# Side-chain swaps in a minibinder against D,D-heptose 1,7-bisphosphate phosphatase

The target is bacterial D,D-heptose 1,7-bisphosphate phosphatase.

Target sequence: MRPAIFIDRDGTINTYIPHLTKPESLSLIAGSGEAIAKLNKAGFVVIVITNQSVISRGLLTEAGLQKIHKKLRDMLFMHKAVIDRIYFCPHHPDYGEHRICNCRKPSPGLIQQAIQDHGIDVKKSVVIGDNITDIKAGWAAGCSAALVLTGLGKQMLSKMDKNATNKLAYIGDNLLDVANQILKKNVVD

Starting binder: MLDKSERNYQKAAKIYRRFLKFKPPSDDLFKQLHELIFENDDGSYASEEGLEKAEKLVKEKEQ

All structures and binding outcomes here are computed predictions, not measurements.

## Design 1: Tyr9Arg

Tyr9, in the binder's first helix, rests against target Arg73. With arginine in its place, predicted binding is weaker, and the binder has no reliable placement. In this setting, trading ring packing for a positive charge near another probably costs too much. The starting sequence remains the running best.

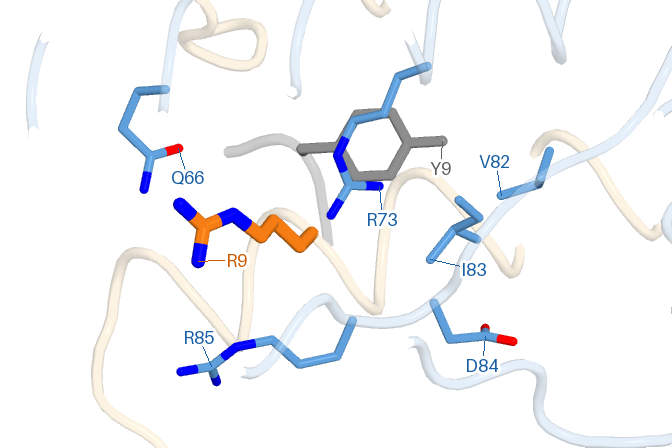
Tyr9Arg near target Arg73 and Ile83, with the old side chain gray, the new one orange and target residues blue. Here and below, any dashes link polar atoms that lie close in one sampled model; only those that persist from model to model count as bonds in the text.

## Design 2: Ile37Arg

Arginine replaces Ile37, which touches target Phe77 from the binder's second helix. Predicted binding weakens. The resulting pose is uncertain, but a charged group is plausibly a poor substitute for hydrophobic cover on that ring.

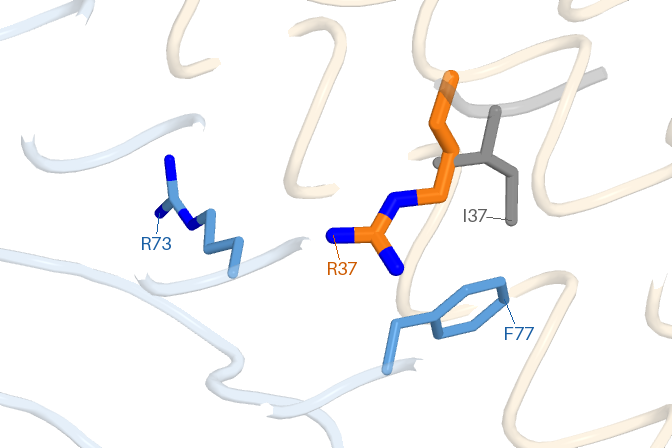
Ile37Arg beside target Arg73 and Phe77.

## Design 3: Tyr9Met and Arg17Ala

Both swaps lie in helix 1. Binder Tyr9 contacts target Arg73, while binder Arg17 forms a salt bridge with target Asp84 and hydrogen-bonds to the backbone of target Asn40 and Phe44. Together they give weaker predicted binding and no dependable pose. Alanine cannot make arginine's polar contacts, though either swap could be responsible.

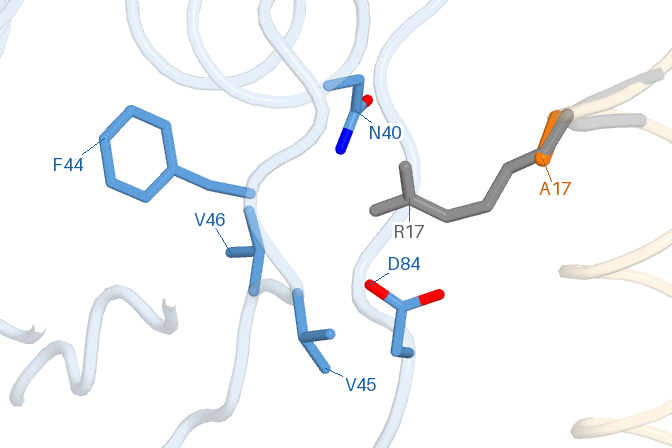
Arg17Ala, laid onto the earlier pose, near target Asn40, Phe44 and Asp84.

## Design 4: Glu6Arg

This swap reverses the charge of Glu6, a helix 1 residue that pairs with target Arg73 and lies against target Arg85. Predicted binding is weaker. New contacts cannot be trusted, but repulsion from those arginines is a likely cause.

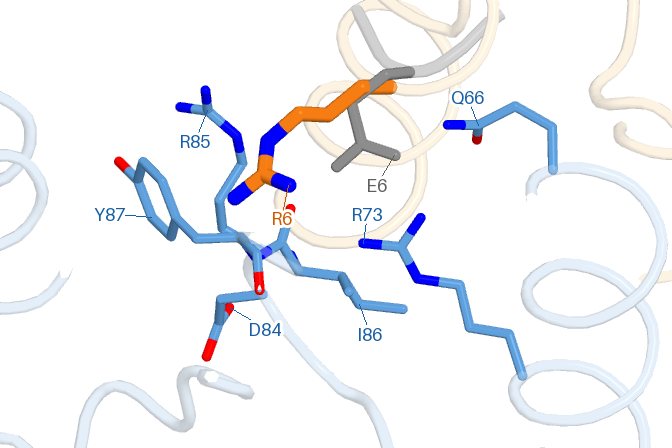
Glu6Arg, overlaid on the earlier pose, with target Arg73 and Arg85.

## Design 5: Gln10Tyr

Gln10, in helix 1, only grazes target Asp84 and Arg85. Tyrosine leaves predicted binding about the same and is not kept. Its ring meets both residues and target His118, to which it also hydrogen-bonds. Elsewhere, binder Glu6 gains a hydrogen bond to the backbone of target Ile86, while binder Asn40 loses its bond to target Lys70, so gains and losses may cancel.

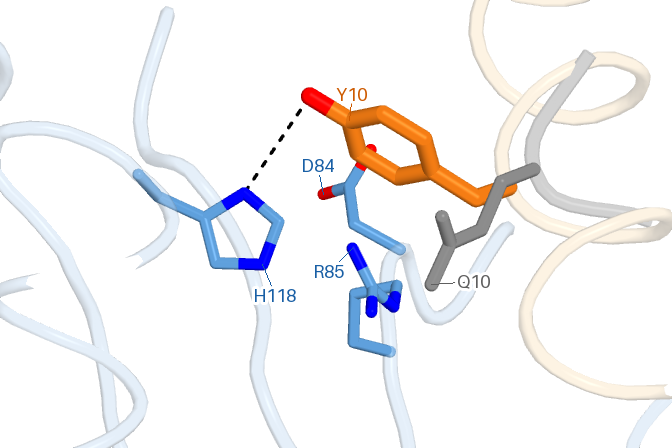
Gln10Tyr with target Asp84, Arg85 and His118.

## Design 6: Gln10His and His34Leu

Histidine replaces the lightly engaged Gln10, and leucine replaces His34, which hydrogen-bonds from helix 2 to target Asp74 and touches target Phe77 and Met78. The pair weakens predicted binding and leaves the pose unresolved. Leucine's inability to bond to the aspartate may matter, but the swaps are not tested separately.

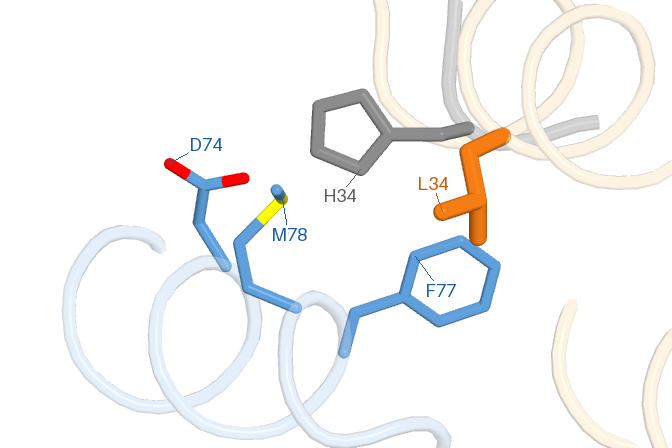
His34Leu, placed on the earlier pose, near target Asp74, Phe77 and Met78.

## Design 7: Glu6Arg and Ile37Thr

These swaps alter binder Glu6, the salt-bridge partner of target Arg73, and binder Ile37, which leans on target Phe77. Predicted binding comes out weaker, without a convincing placement. Glu6Arg is already unfavorable alone, so the effect of the smaller, more polar threonine is unknown.

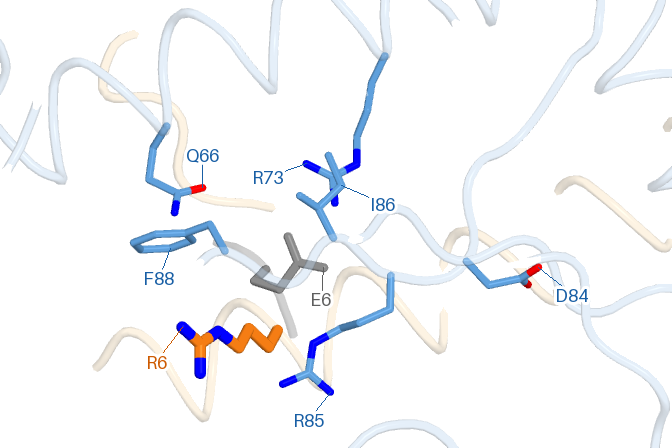
Glu6Arg near target Arg73, Asp84 and Arg85.

## Design 8: Tyr45Glu

Tyr45, in a binder loop, lies against target Lys70 and Arg73, hydrogen-bonding to the lysine's backbone and to the arginine. With glutamate there, predicted binding is weaker and the pose doubtful. A complementary charge apparently cannot replace the ring's reach and packing.

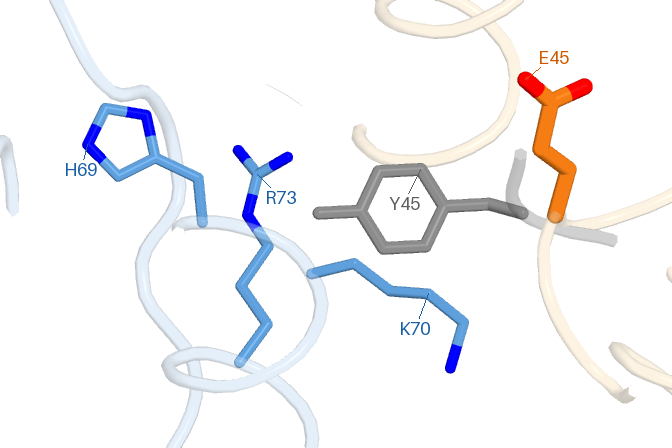
Tyr45Glu with target His69, Lys70 and Arg73.

## Design 9: Glu6Lys

Lysine now replaces binder Glu6 beside target Arg73 and Arg85. The result is weaker predicted binding, with no settled pose. Both positive replacements fare alike, which supports charge repulsion as the explanation.

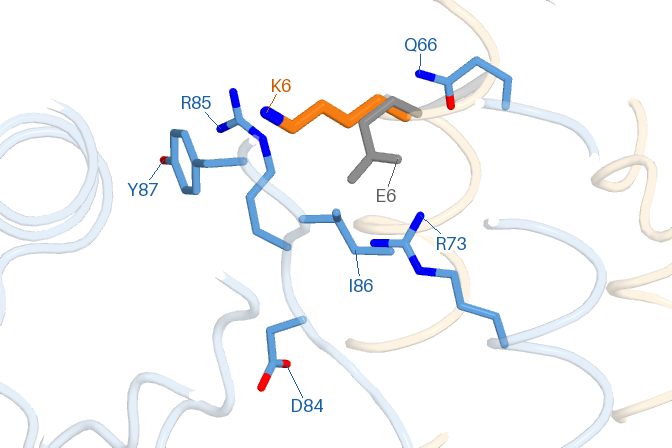
Glu6Lys, laid onto the earlier pose, near target Arg73 and Arg85.

## Design 10: Phe30His

Phe30, in helix 2, sits against target Phe77 and Lys80. With histidine, predicted binding is much stronger, and this design becomes the running best. His30 keeps both contacts and adds a hydrogen bond to the backbone of target Phe77, although binder Tyr16 loses its bond to the backbone of target Lys80. A ring that can both pack and hydrogen-bond seems to suit this site.

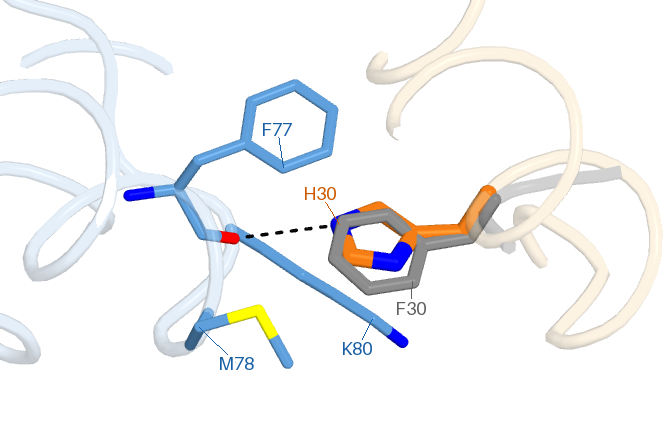
Phe30His with target Phe77, Met78 and Lys80.

## Design 11: Tyr16Phe and Ile37Phe

Phenylalanine replaces both Tyr16, which touches target Phe77, Lys80 and Val82 from helix 1, and binder Ile37, another neighbor of target Phe77. Predicted binding strengthens, and both swaps join the running best. The new rings keep the same partners. Binder His30 now reaches target Met78, while binder Asp27 loses its salt bridge to target Lys80. Better nonpolar packing may explain the gain, but this design cannot divide the credit.

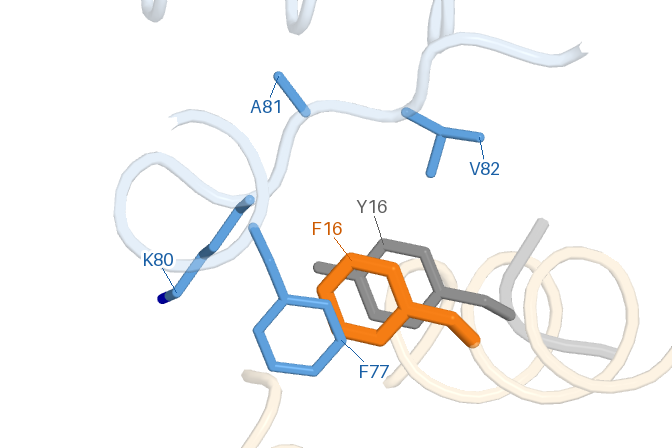
Tyr16Phe beside target Phe77, Lys80 and Val82.

## Design 12: Tyr9Arg

In the running best, binder Tyr9 touches target Arg73 and hydrogen-bonds to the backbone of target Ile83. Swapping in arginine now makes predicted binding stronger, and it is carried forward.

Arg9 sits near the like charge of target Arg73, which loses its salt bridge to binder Glu6. Among other shifts, binder Gln10 moves from target Asp84 to Arg85, and the backbone of binder Gly43 bonds to target Lys70. Arg9's own contacts do not explain the gain. The contrast with design 1 shows that a swap's effect can depend on the surrounding sequence.

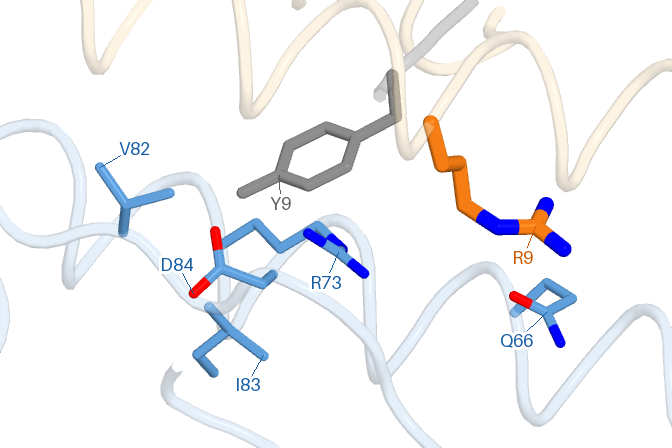
Tyr9Arg near target Arg73, Ile83 and Asp84.

## Design 13: His34Tyr

Tyrosine takes over from binder His34, which bonds to target Asp74 and contacts target Phe77 and Met78. Predicted binding is essentially unchanged, so histidine stays. Tyr34 preserves those interactions and adds packing against the aspartate, suggesting that either polar ring can serve.

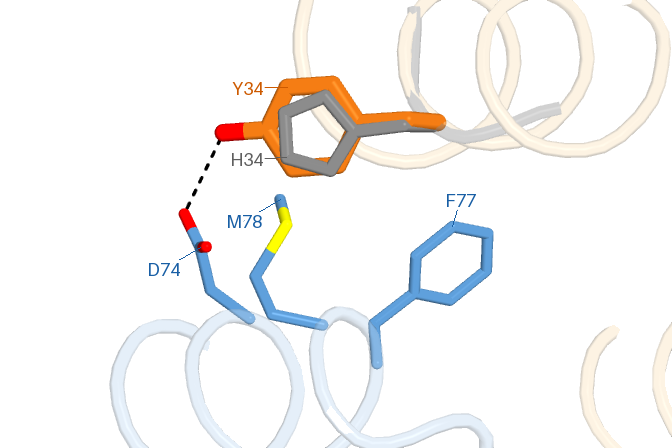
His34Tyr with target Asp74, Phe77 and Met78.

## Design 14: Glu6Gln and Arg17Glu

One swap neutralizes binder Glu6, now paired with target Arg85. The other reverses the charge of binder Arg17, paired with target Asp84. Predicted binding is far weaker, and no trustworthy pose emerges. Removing both salt bridges and bringing an acid toward target Asp84 could all contribute.

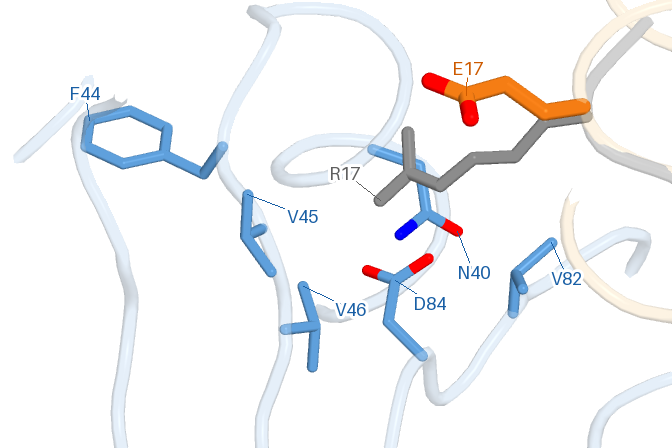
Arg17Glu, overlaid on the earlier pose, near target Asn40, Phe44 and Asp84.

## Design 15: Phe16Tyr

This swap restores the hydroxyl to binder Phe16, which nestles against target Phe77, Lys80 and Val82. Predicted binding becomes weaker, so phenylalanine stays. Tyr16 retains the packing and even hydrogen-bonds to the backbone of target Phe77, but that may not repay the cost of taking a hydroxyl out of water. This suggests that Tyr16Phe contributes to the gain in design 11.

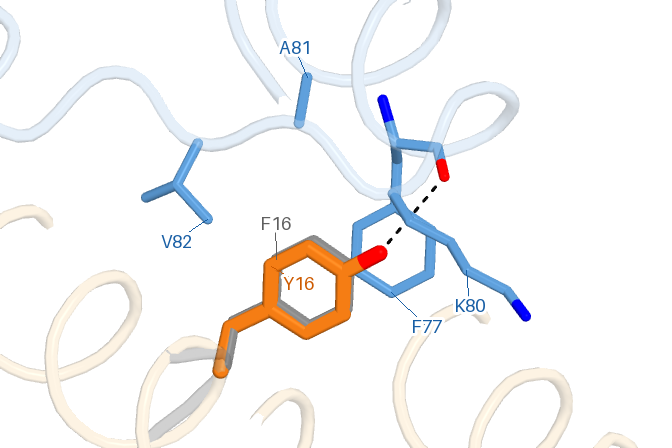
Phe16Tyr beside target Phe77, Lys80 and Val82.

## Design 16: Phe38Glu

Phe38, in helix 2, spreads across target Lys70, Arg73, Asp74 and Phe77, and its backbone bonds to the lysine. Glutamate makes predicted binding much weaker and the placement unreliable. It probably sacrifices broad packing while putting negative charge near target Asp74.

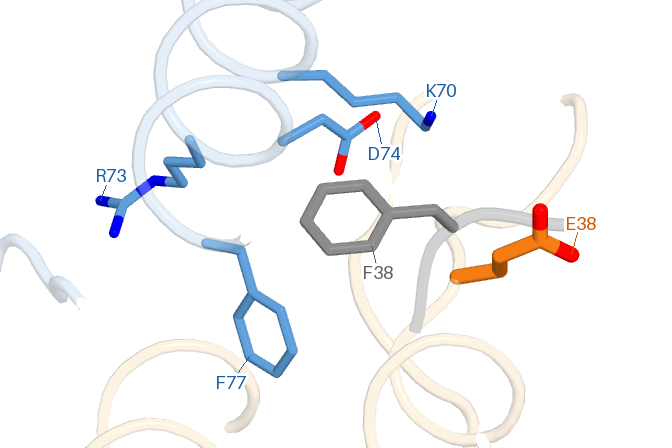
Phe38Glu with target Lys70, Arg73, Asp74 and Phe77.

## Design 17: Arg9Tyr and His34Lys

Binder Arg9, near target Arg73, returns to tyrosine, and lysine replaces binder His34 against target Asp74, Phe77 and Met78. Predicted binding weakens sharply. Tyr9 recovers its earlier contacts, while Lys34 forms a salt bridge with target Asp74 and touches Met78 but not Phe77. Undoing design 12 likely explains some of the drop, and losing the ring at binder position 34 may add to it.

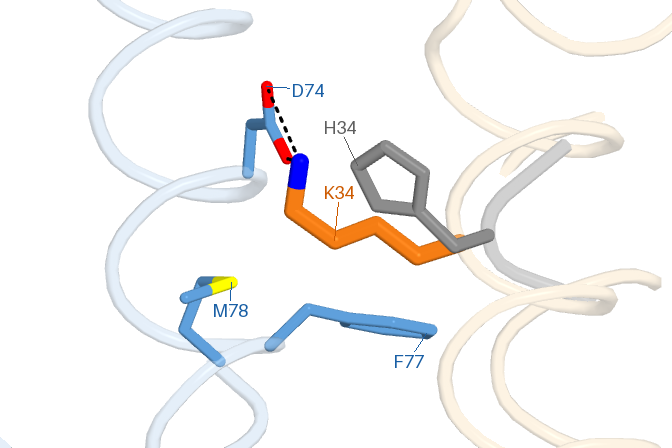
His34Lys near target Asp74, Phe77 and Met78.

## Design 18: Ala13Lys

Ala13, in helix 1, makes only faint contact with target Val82, Ile83 and Asp84. With lysine, predicted binding is far weaker, and the binder finds no clear position. Despite the nearby acid, there may be no room for a long side chain.

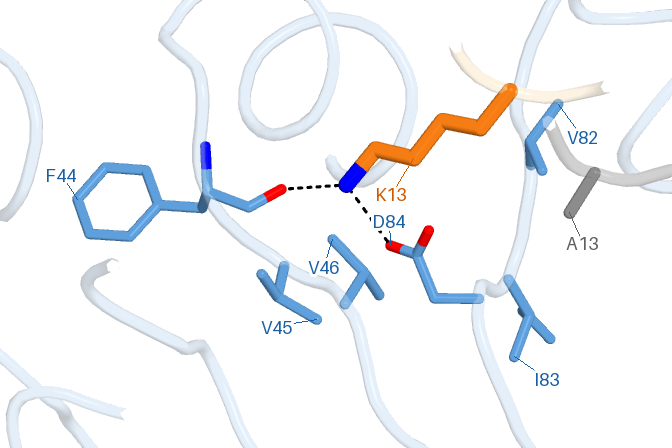
Ala13Lys beside target Val82, Ile83 and Asp84.

## What the predictions favor

Design 12 is the best overall, with much stronger predicted binding than the start. It carries Tyr9Arg, Tyr16Phe, Phe30His and Ile37Phe.

Final binder: MLDKSERNRQKAAKIFRRFLKFKPPSDDLHKQLHELFFENDDGSYASEEGLEKAEKLVKEKEQ

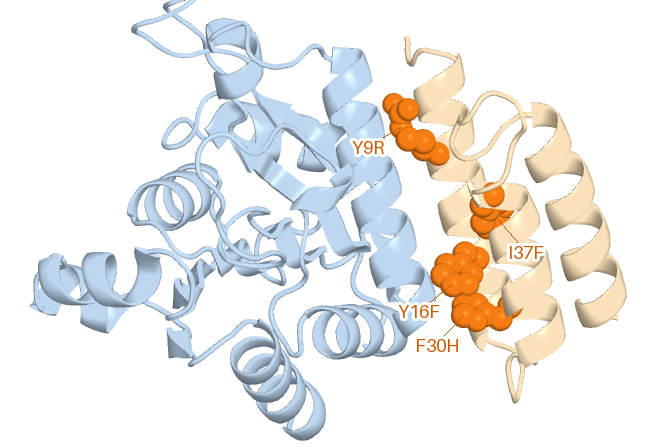
The final complex, with the target pale blue, the binder pale orange and side chains that differ from the start as orange spheres.

The predictions favor a binder that surrounds target Phe77 with rings: phenylalanine at 16 and 38, histidine at 30, and histidine or tyrosine at 34 to reach target Asp74. Binder position 37 appears to want a hydrophobic side chain, though phenylalanine is never tested alone there. Around this core, they favor keeping binder Glu6 near target Arg85, binder Arg17 against target Asp84, and binder Tyr45 over target Lys70 and Arg73. Binder Arg9 helps only in the background carrying the swaps at 16, 30 and 37.

On the binder, the predictions discourage positive charge at 6 and 37, lysine in place of the small Ala13, and glutamate at 38 or 45. An added hydrogen bond or salt bridge does not by itself ensure stronger predicted binding.